# Minibinder designs against a putative pre-16S rRNA nuclease

The target was a putative pre-16S rRNA nuclease from Chloroflexota.

Target sequence: MNYPGRIVALDVGTKRIGVAACDPTRTLVRVVGMVPARPIERAITSINRILQDEEAVELVIGLPWTLEGEIGPQAQRVIDFVDQLRPSIYVPITFYDERLTSAEAERLLNERGGFSREDRRNGRVDEIAAGLILEDYLQEARFRTRRLPVEDENLDGE

Starting binder sequence: MDEEIERLLKILRKRMDVRVEEEKKDGSSRFFLAIYARGRGAIIHLFDNEEEALRELRRMVKELQ

Modelled complex:
Amino acid sequence: MNYPGRIVALDVGTKRIGVAACDPTRTLVRVVGMVPARPIERAITSINRILQDEEAVELVIGLPWTLEGEIGPQAQRVIDFVDQLRPSIYVPITFYDERLTSAEAERLLNERGGFSREDRRNGRVDEIAAGLILEDYLQEARFRTRRLPVEDENLDGE
Amino acid sequence: MDEEIERLLKILRKRMDVRVEEEKKDGSSRFFLAIYARGRGAIIHLFDNEEEALRELRRMVKELQ
Repeated sequence: MNYPGRIVALDVGTKRIGVAACDPTRTLVRVVGMVPARPIERAITSINRILQDEEAVELVIGLPWTLEGEIGPQAQRVIDFVDQLRPSIYVPITFYDERLTSAEAERLLNERGGFSREDRRNGRVDEIAAGLILEDYLQEARFRTRRLPVEDENLDGE
Repeated sequence: MDEEIERLLKILRKRMDVRVEEEKKDGSSRFFLAIYARGRGAIIHLFDNEEEALRELRRMVKELQ
């Protein structure tokens, strides 16, 4: 059991939540699917089931800061969702700045020539964005681990 | 935002792209510490109070030294 364990990532939209997961070695990212965001109690239950099925050890959630790097209305909606989710989950939550990943997901779909209004309605953008969030997080976490610890905030209780 | 947080951030910014955003709600504050890697996204940690944020910032400064 030498692997760091699976991470699940969420792209929290107003109607849909995109879900991605990695393998236990954190090398490959897979789109898991989409969860309806409403009603919120059902969304929380679905997320917990996914965390259990993936045996996740961490949950990453995209946080859409403003371009000025402030908590705007979109970020506040995500924070409010997380406040309702936190009491129900057993893994640590880390946020990831997703300002660029949602736009990149749309650009990638447009380049493939397959992006449509149906793709948006079906949640493909949300799923792709969740995957990009996780890929970027894993890359940044590896960089940060070589320079600064990420997970050690409550160790030693000092 | 507290002066000690600002002081620690000035030290850290000599070596890294970091910021703290404070959320004020119902007379209390939470803190979001964002650490950026060169024009991509940032890993963001939530601290439920100022003391937790200060503890992490002090730890990070100590590691730079």

All structures and effects on binding here are computed predictions, presumably reasonable guesses but not measurements.

## Phe32Arg

Incorporating Phe32Arg was predicted to reduce affinity sharply. Phe32, on the binder's second strand, had rested against the target's Ile71, Ile79 and Phe95. With arginine, the binder could not be placed reliably, probably because this hydrophobic patch offered nothing to compensate a charge.

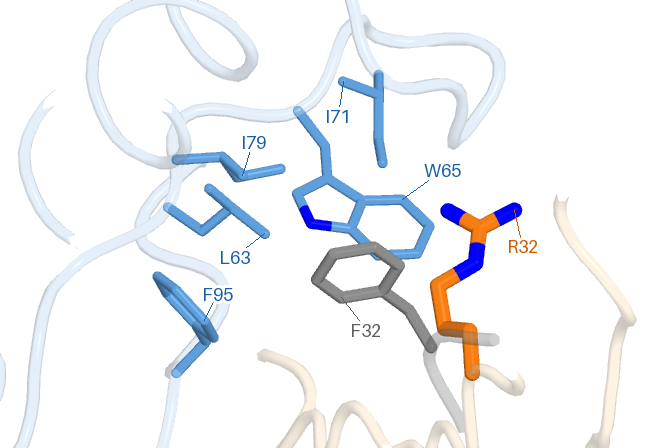
Phe32Arg, with the old side chain in gray, the new one in orange, and target residues including Ile71, Ile79 and Phe95 in blue. In every panel, a dashed line is a polar contact in that particular model; the text goes by what most predictions agree on, which may be fewer bonds.

## Ile43Gln and Ile44Met

Ile43Gln with Ile44Met was expected to weaken the complex greatly. On the binder's third strand, Ile43 had contacted target Tyr96, Tyr137, Glu140 and Ala141, while Ile44 met target Leu63, Trp65 and Asp97 and paired backbones with Phe95. No dependable binding mode remained. Branched hydrophobic side chains may suit this strand, though neither change was isolated.

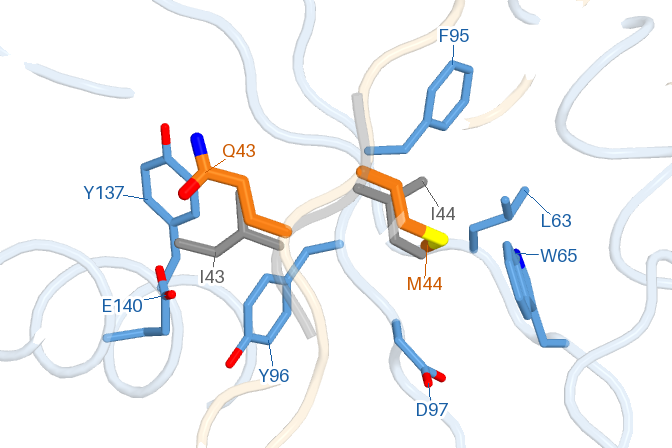
Ile43Gln and Ile44Met among target Trp65, Phe95, Tyr96 and Tyr137.

## Arg30Asp

With Arg30Asp, predicted binding went down steeply. Arg30, on the binder's second strand, had formed a salt bridge with target Asp83, despite lying near target Arg86. The binder's placement became uncertain, plausibly because two carboxylates would now repel each other.

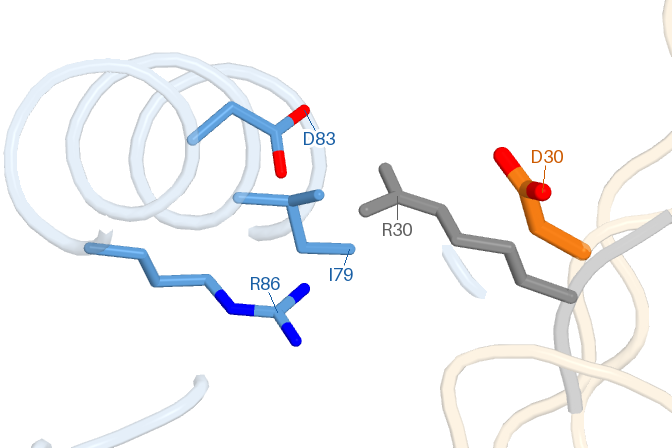
Arg30Asp overlaid on the earlier design's pose, beside target Ile79, Asp83 and Arg86.

## Arg19Lys

For Arg19Lys, the predicted outcome was essentially unchanged affinity. On the binder's first strand, lysine kept arginine's hydrogen bonds to the backbone of target Glu68 and Gly69. Packing against Gly69 disappeared, as did that between binder Glu21 and target Ile71, apparently at little cost. The change was not kept.

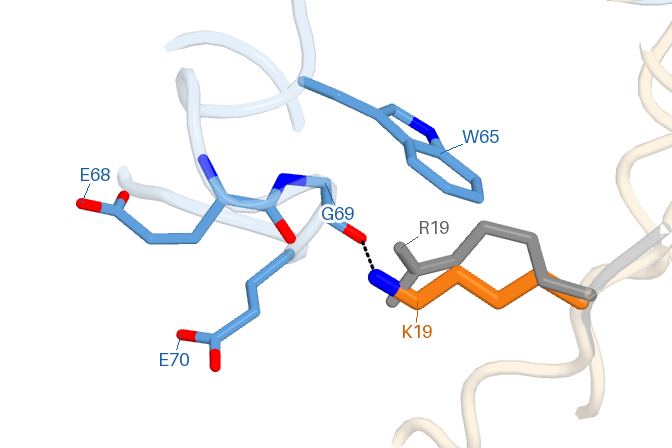
Arg19Lys beside target Glu68, Gly69 and Glu70.

## Glu23Val and Ala42Val

Incorporating Glu23Val and Ala42Val greatly reduced modelled affinity, leaving no reliable arrangement of the complex. Binder Glu23 had hydrogen-bonded to target Gln76, and binder Ala42 had paired backbones with target Asp97. Valine cannot make the first bond and might crowd the second, so either change could have been responsible.

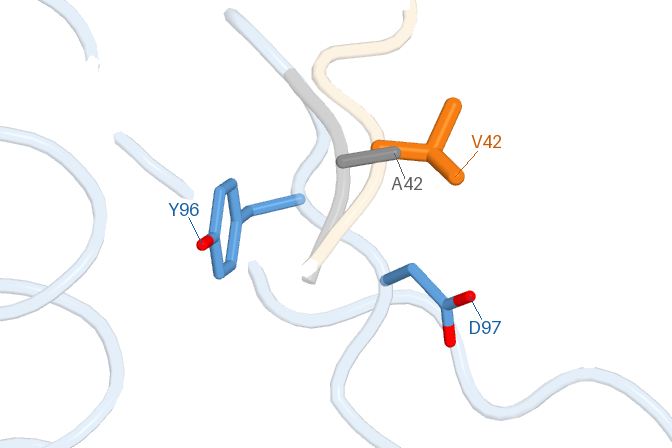
Ala42Val beside target Tyr96 and Asp97.

## Ala37Ile and Asp48Ala

Ala37Ile with Asp48Ala was expected to weaken the complex severely. In the binder's loops, Ala37 had only grazed target Glu140, while Asp48 formed a salt bridge with target Arg86. The variant could not be positioned with confidence, perhaps because of the lost charge pair, the added bulk, or both.

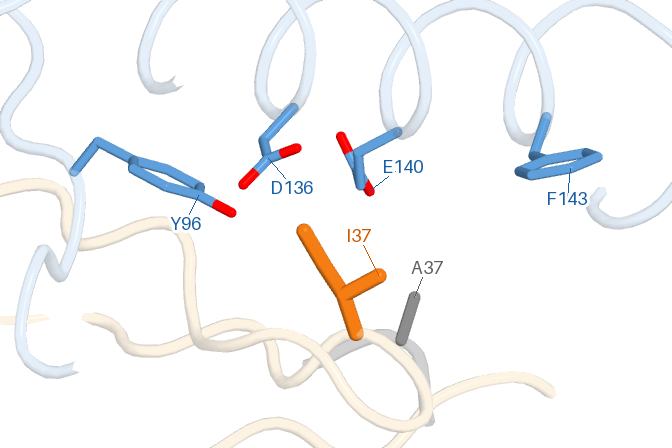
Ala37Ile near target Asp136, Glu140 and Phe143.

## Glu23Gln

With Glu23Gln, predicted binding went up substantially. This first-strand binder residue kept its hydrogen bond to target Gln76, while binder Phe32 lost contact with target Phe95, so the contacts did not explain the gain. A neutral amide may be cheaper to bury than a carboxylate, especially near an acidic surface. This replaced the starting sequence as the best design so far.

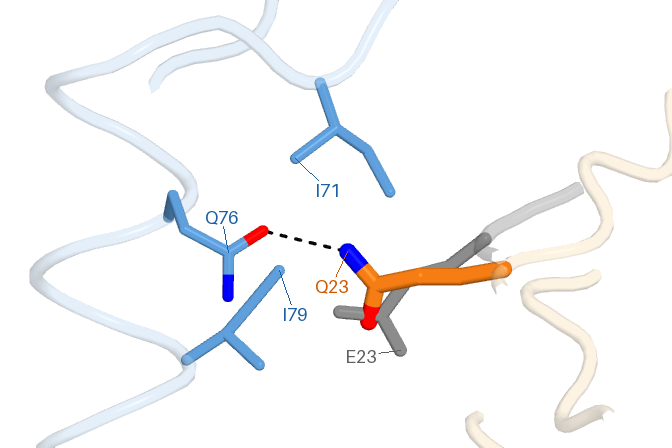
Glu23Gln beside target Ile71, Gln76 and Ile79.

## Phe32Asp and Gln65Trp

For Phe32Asp with Gln65Trp, the predicted outcome was a large loss of affinity, with no trustworthy placement. The binder's terminal Gln65 had made no lasting contact, whereas its Phe32 covered target Ile71 and Ile79. Putting a charge on that patch was the likelier cause, as with Phe32Arg.

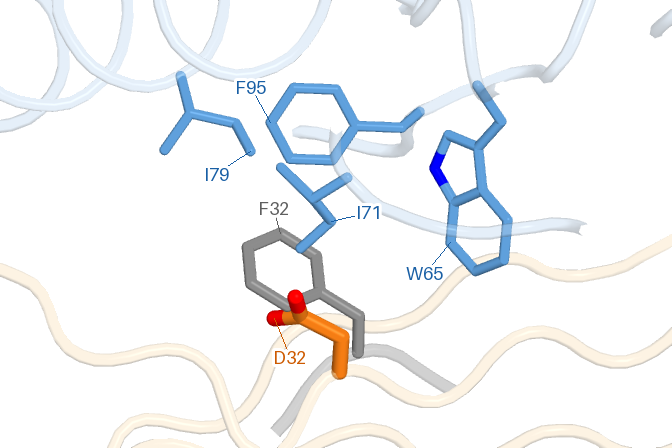
Phe32Asp overlaid on the earlier design's pose, among target Trp65, Ile71, Ile79 and Phe95.

## Arg38Asn and Glu63Asn

Incorporating Arg38Asn and Glu63Asn reduced predicted affinity. Neither the binder's loop residue Arg38 nor its second-helix Glu63 had engaged the target consistently, and the new Asn63 merely brushed target Leu148. The contacts left this loss unexplained.

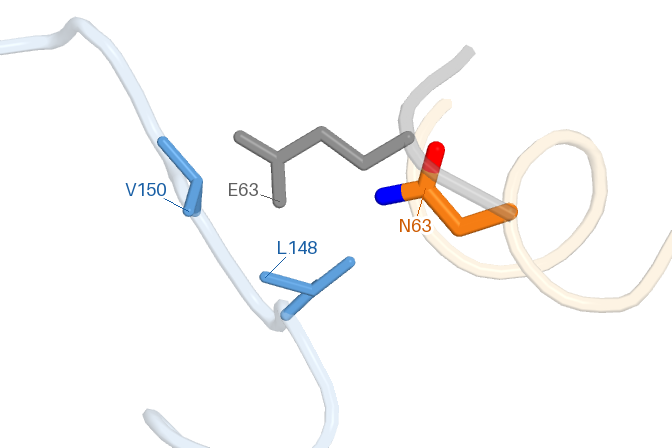
Glu63Asn near target Leu148 and Val150.

## Arg19Lys and Glu21Val

Arg19Lys with Glu21Val was expected to strengthen the complex. On the binder's first strand, Glu21 had lain against target Trp65, and valine reached Ile71 as well. Binder Lys19 only skimmed target Glu68 and Gly69, and binder Ile35 lost a backbone hydrogen bond to target Arg144.

Since Arg19Lys alone had been neutral earlier, valine probably supplied the gain by matching a hydrophobic surface. Both changes joined Gln23 in the best design so far.

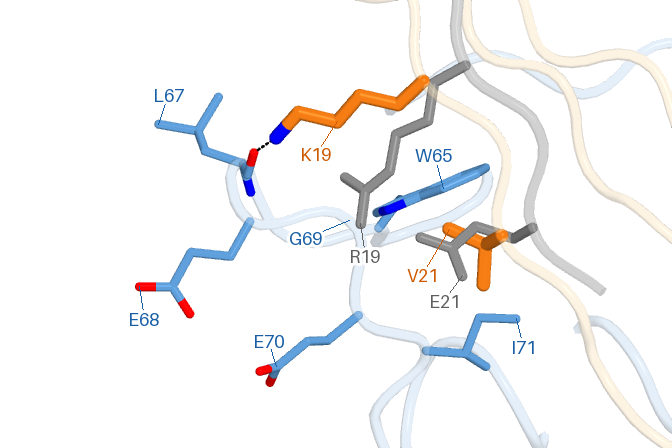
Arg19Lys and Glu21Val beside target Trp65, Glu68, Gly69 and Ile71.

## Arg30Ala and Ile35Ser

With Arg30Ala and Ile35Ser, computed binding fell sharply. Alanine removed the salt bridge to target Asp83. Serine hydrogen-bonded to target Arg144, which isoleucine had scarcely reached, and binder Ala37 gained a backbone hydrogen bond to target Glu140. These additions may have been too little to replace the bridge.

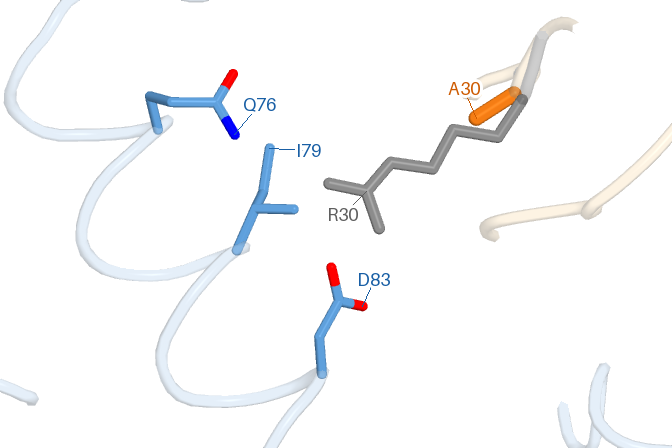
Arg30Ala near target Gln76, Ile79 and Asp83.

## Ala34Ile and Ile44Gln

For Ala34Ile with Ile44Gln, the predicted outcome was much lower affinity. Binder residue 34 still lay against target Trp65, and glutamine kept most of Ile44's contacts while hydrogen-bonding to that tryptophan. However, the binder shifted, its His45 meeting target Thr94 and its Val21 leaving target Ile71. Extra bulk or a buried amide may have disturbed the fit.

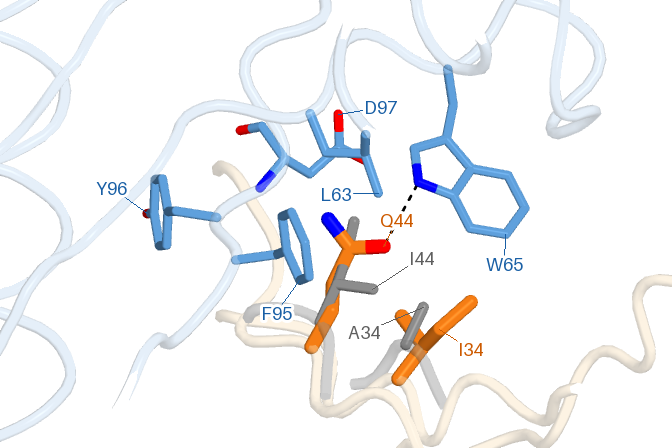
Ala34Ile and Ile44Gln among target Leu63, Trp65 and Phe95.

## Lys25Asn and Ile44Val

Incorporating Lys25Asn and Ile44Val was predicted to reduce affinity greatly. Asparagine lost the binder's marginal first-strand contact with target Asp83. Valine retained target Trp65 and Phe95 but no longer reached Leu63 or Asp97, suggesting an underfilled site. The loss came despite a new salt bridge between binder Arg40 and target Glu104.

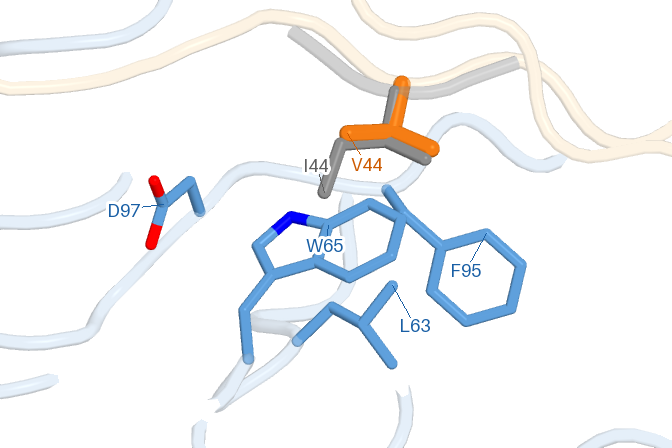
Ile44Val among target Leu63, Trp65, Phe95 and Asp97.

## Arg30Lys and Phe32Met

Arg30Lys with Phe32Met was expected to weaken the complex drastically. Binder Arg30 had bridged to target Asp83, and binder Phe32 had fitted against target Trp65, Ile71 and Ile79. Although charge and hydrophobicity were preserved, no convincing binding mode emerged, suggesting that shape or reach mattered at one or both positions.

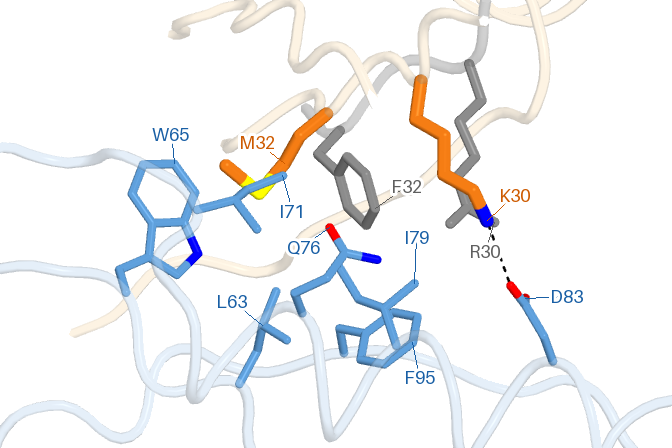
Arg30Lys and Phe32Met beside target Trp65, Ile71, Ile79 and Asp83.

## Gly41Lys

With Gly41Lys, predicted binding stayed about level. The binder's loop glycine had hardly touched target Tyr96 and Asp97; lysine lay against both and formed a salt bridge with target Asp136. Binder Ile35 and Arg40 gained backbone hydrogen bonds to target Arg144 and Arg99, respectively, while binder Ile44 left target Asp97. The extra contacts brought no clear benefit, and the design was set aside.

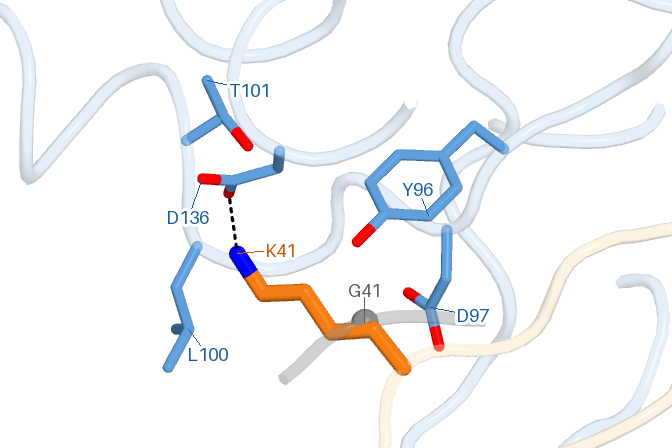
Gly41Lys beside target Tyr96, Asp97 and Asp136.

## Ala37Pro and Gly41Lys

For Ala37Pro with Gly41Lys, the predicted outcome was a gain of affinity. Where alanine had grazed target Glu140, proline nestled against Glu140, Phe143 and Arg144. Lysine repeated its contacts from the previous design. Binder Tyr36 gained a hydrogen bond to target Trp65, binder Arg38 a salt bridge to target Glu140, and binder Arg40 a backbone hydrogen bond to target Arg99. Meanwhile, binder Val21 lost target Ile71, and binder Ile44 lost target Leu63 and Asp97.

Because lysine alone had been neutral, adding proline made the difference, possibly by stiffening the loop in a shape that fitted the target helix. Whether it needed the lysine was untested. Both were carried into the best design so far.

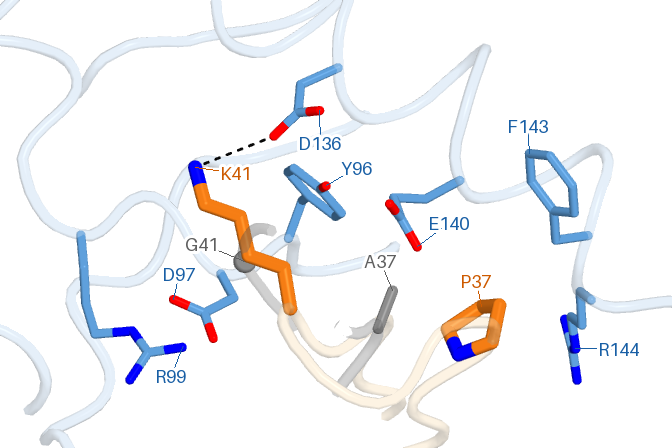
Ala37Pro and Gly41Lys among target Tyr96, Asp136, Glu140, Phe143 and Arg144.

## Arg30Asn and Ala34Thr

Incorporating Arg30Asn and Ala34Thr sharply reduced computed affinity. Asparagine gave up the salt bridge to target Asp83 and only brushed Ile79, while threonine stayed against target Trp65. Binder Lys19 and Tyr36 lost their hydrogen bonds to the target, and binder Ile43 lost contact with target Glu140. The missing bridge was again a plausible cause, although threonine could have contributed.

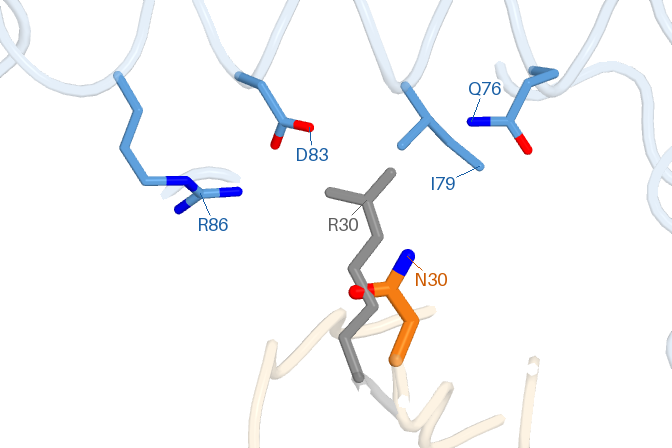
Arg30Asn near target Ile79, Asp83 and Arg86.

## Asp26Asn and Arg40Glu

Asp26Asn with Arg40Glu was expected to leave the complex about as stable. Binder loop residue 26 made no persistent contact in either form. Glutamate kept Arg40's backbone hydrogen bond to target Arg99 but lost its salt bridges to target Asp136 and Glu140. Binder Glu63 also lost its bridge to target Arg147. These charge pairs seemed to contribute little, perhaps because of exposure to water. Neither change was kept.

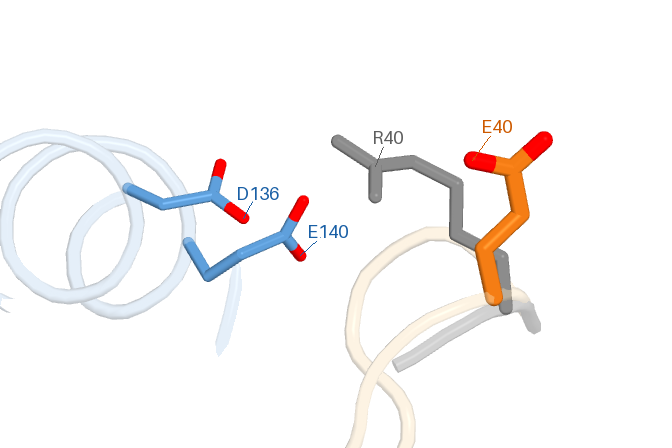
Arg40Glu beside target Asp136 and Glu140.

## The final design and what the predictions favored

The best design overall carried Arg19Lys, Glu21Val, Glu23Gln, Ala37Pro and Gly41Lys. It was predicted to bind far better than the starting design, and its interface was modelled with confidence.

Final binder sequence: MDEEIERLLKILRKRMDVKVVEQKKDGSSRFFLAIYPRGRKAIIHLFDNEEEALRELRRMVKELQ

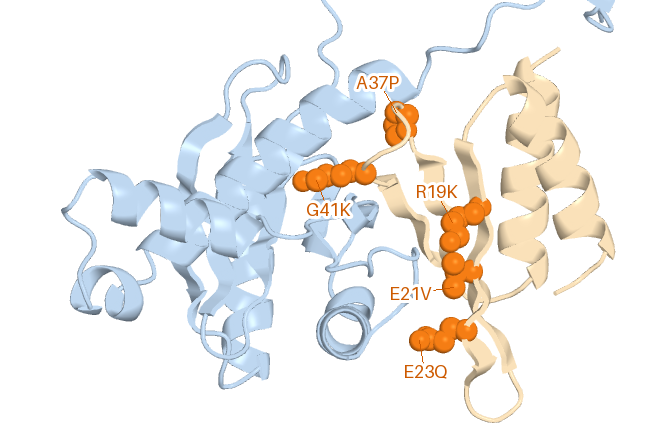
The whole final complex, with the target in pale blue, the binder in pale orange and side chains that differ from the start as orange spheres.

The predictions favored a binder whose third strand paired backbones with target Phe95 and Asp97, surrounded by closely fitted hydrophobic side chains. These were an aromatic Phe32 against target Trp65, Ile71 and Ile79, Ile43 against target Tyr96 and Tyr137, and Ile44 against target Trp65 and Phe95. Binder Arg30, opposite target Asp83, also appeared central: every design replacing it fared far worse, though only aspartate was tested alone.

Around that core, the predictions preferred a neutral amide at binder position 23, probably a small hydrophobic residue at 21, and proline at 37 in the company of Lys41. Salt bridges from binder positions 40 and 41 seemed to matter little by themselves.

The predictions disfavored charge at binder position 32 and an acid at 30. On the weaker evidence of paired changes, they also argued against polar residues at 43 or 44, a shorter side chain at 44, larger residues at 34 or 42, and removing the binder's Asp48.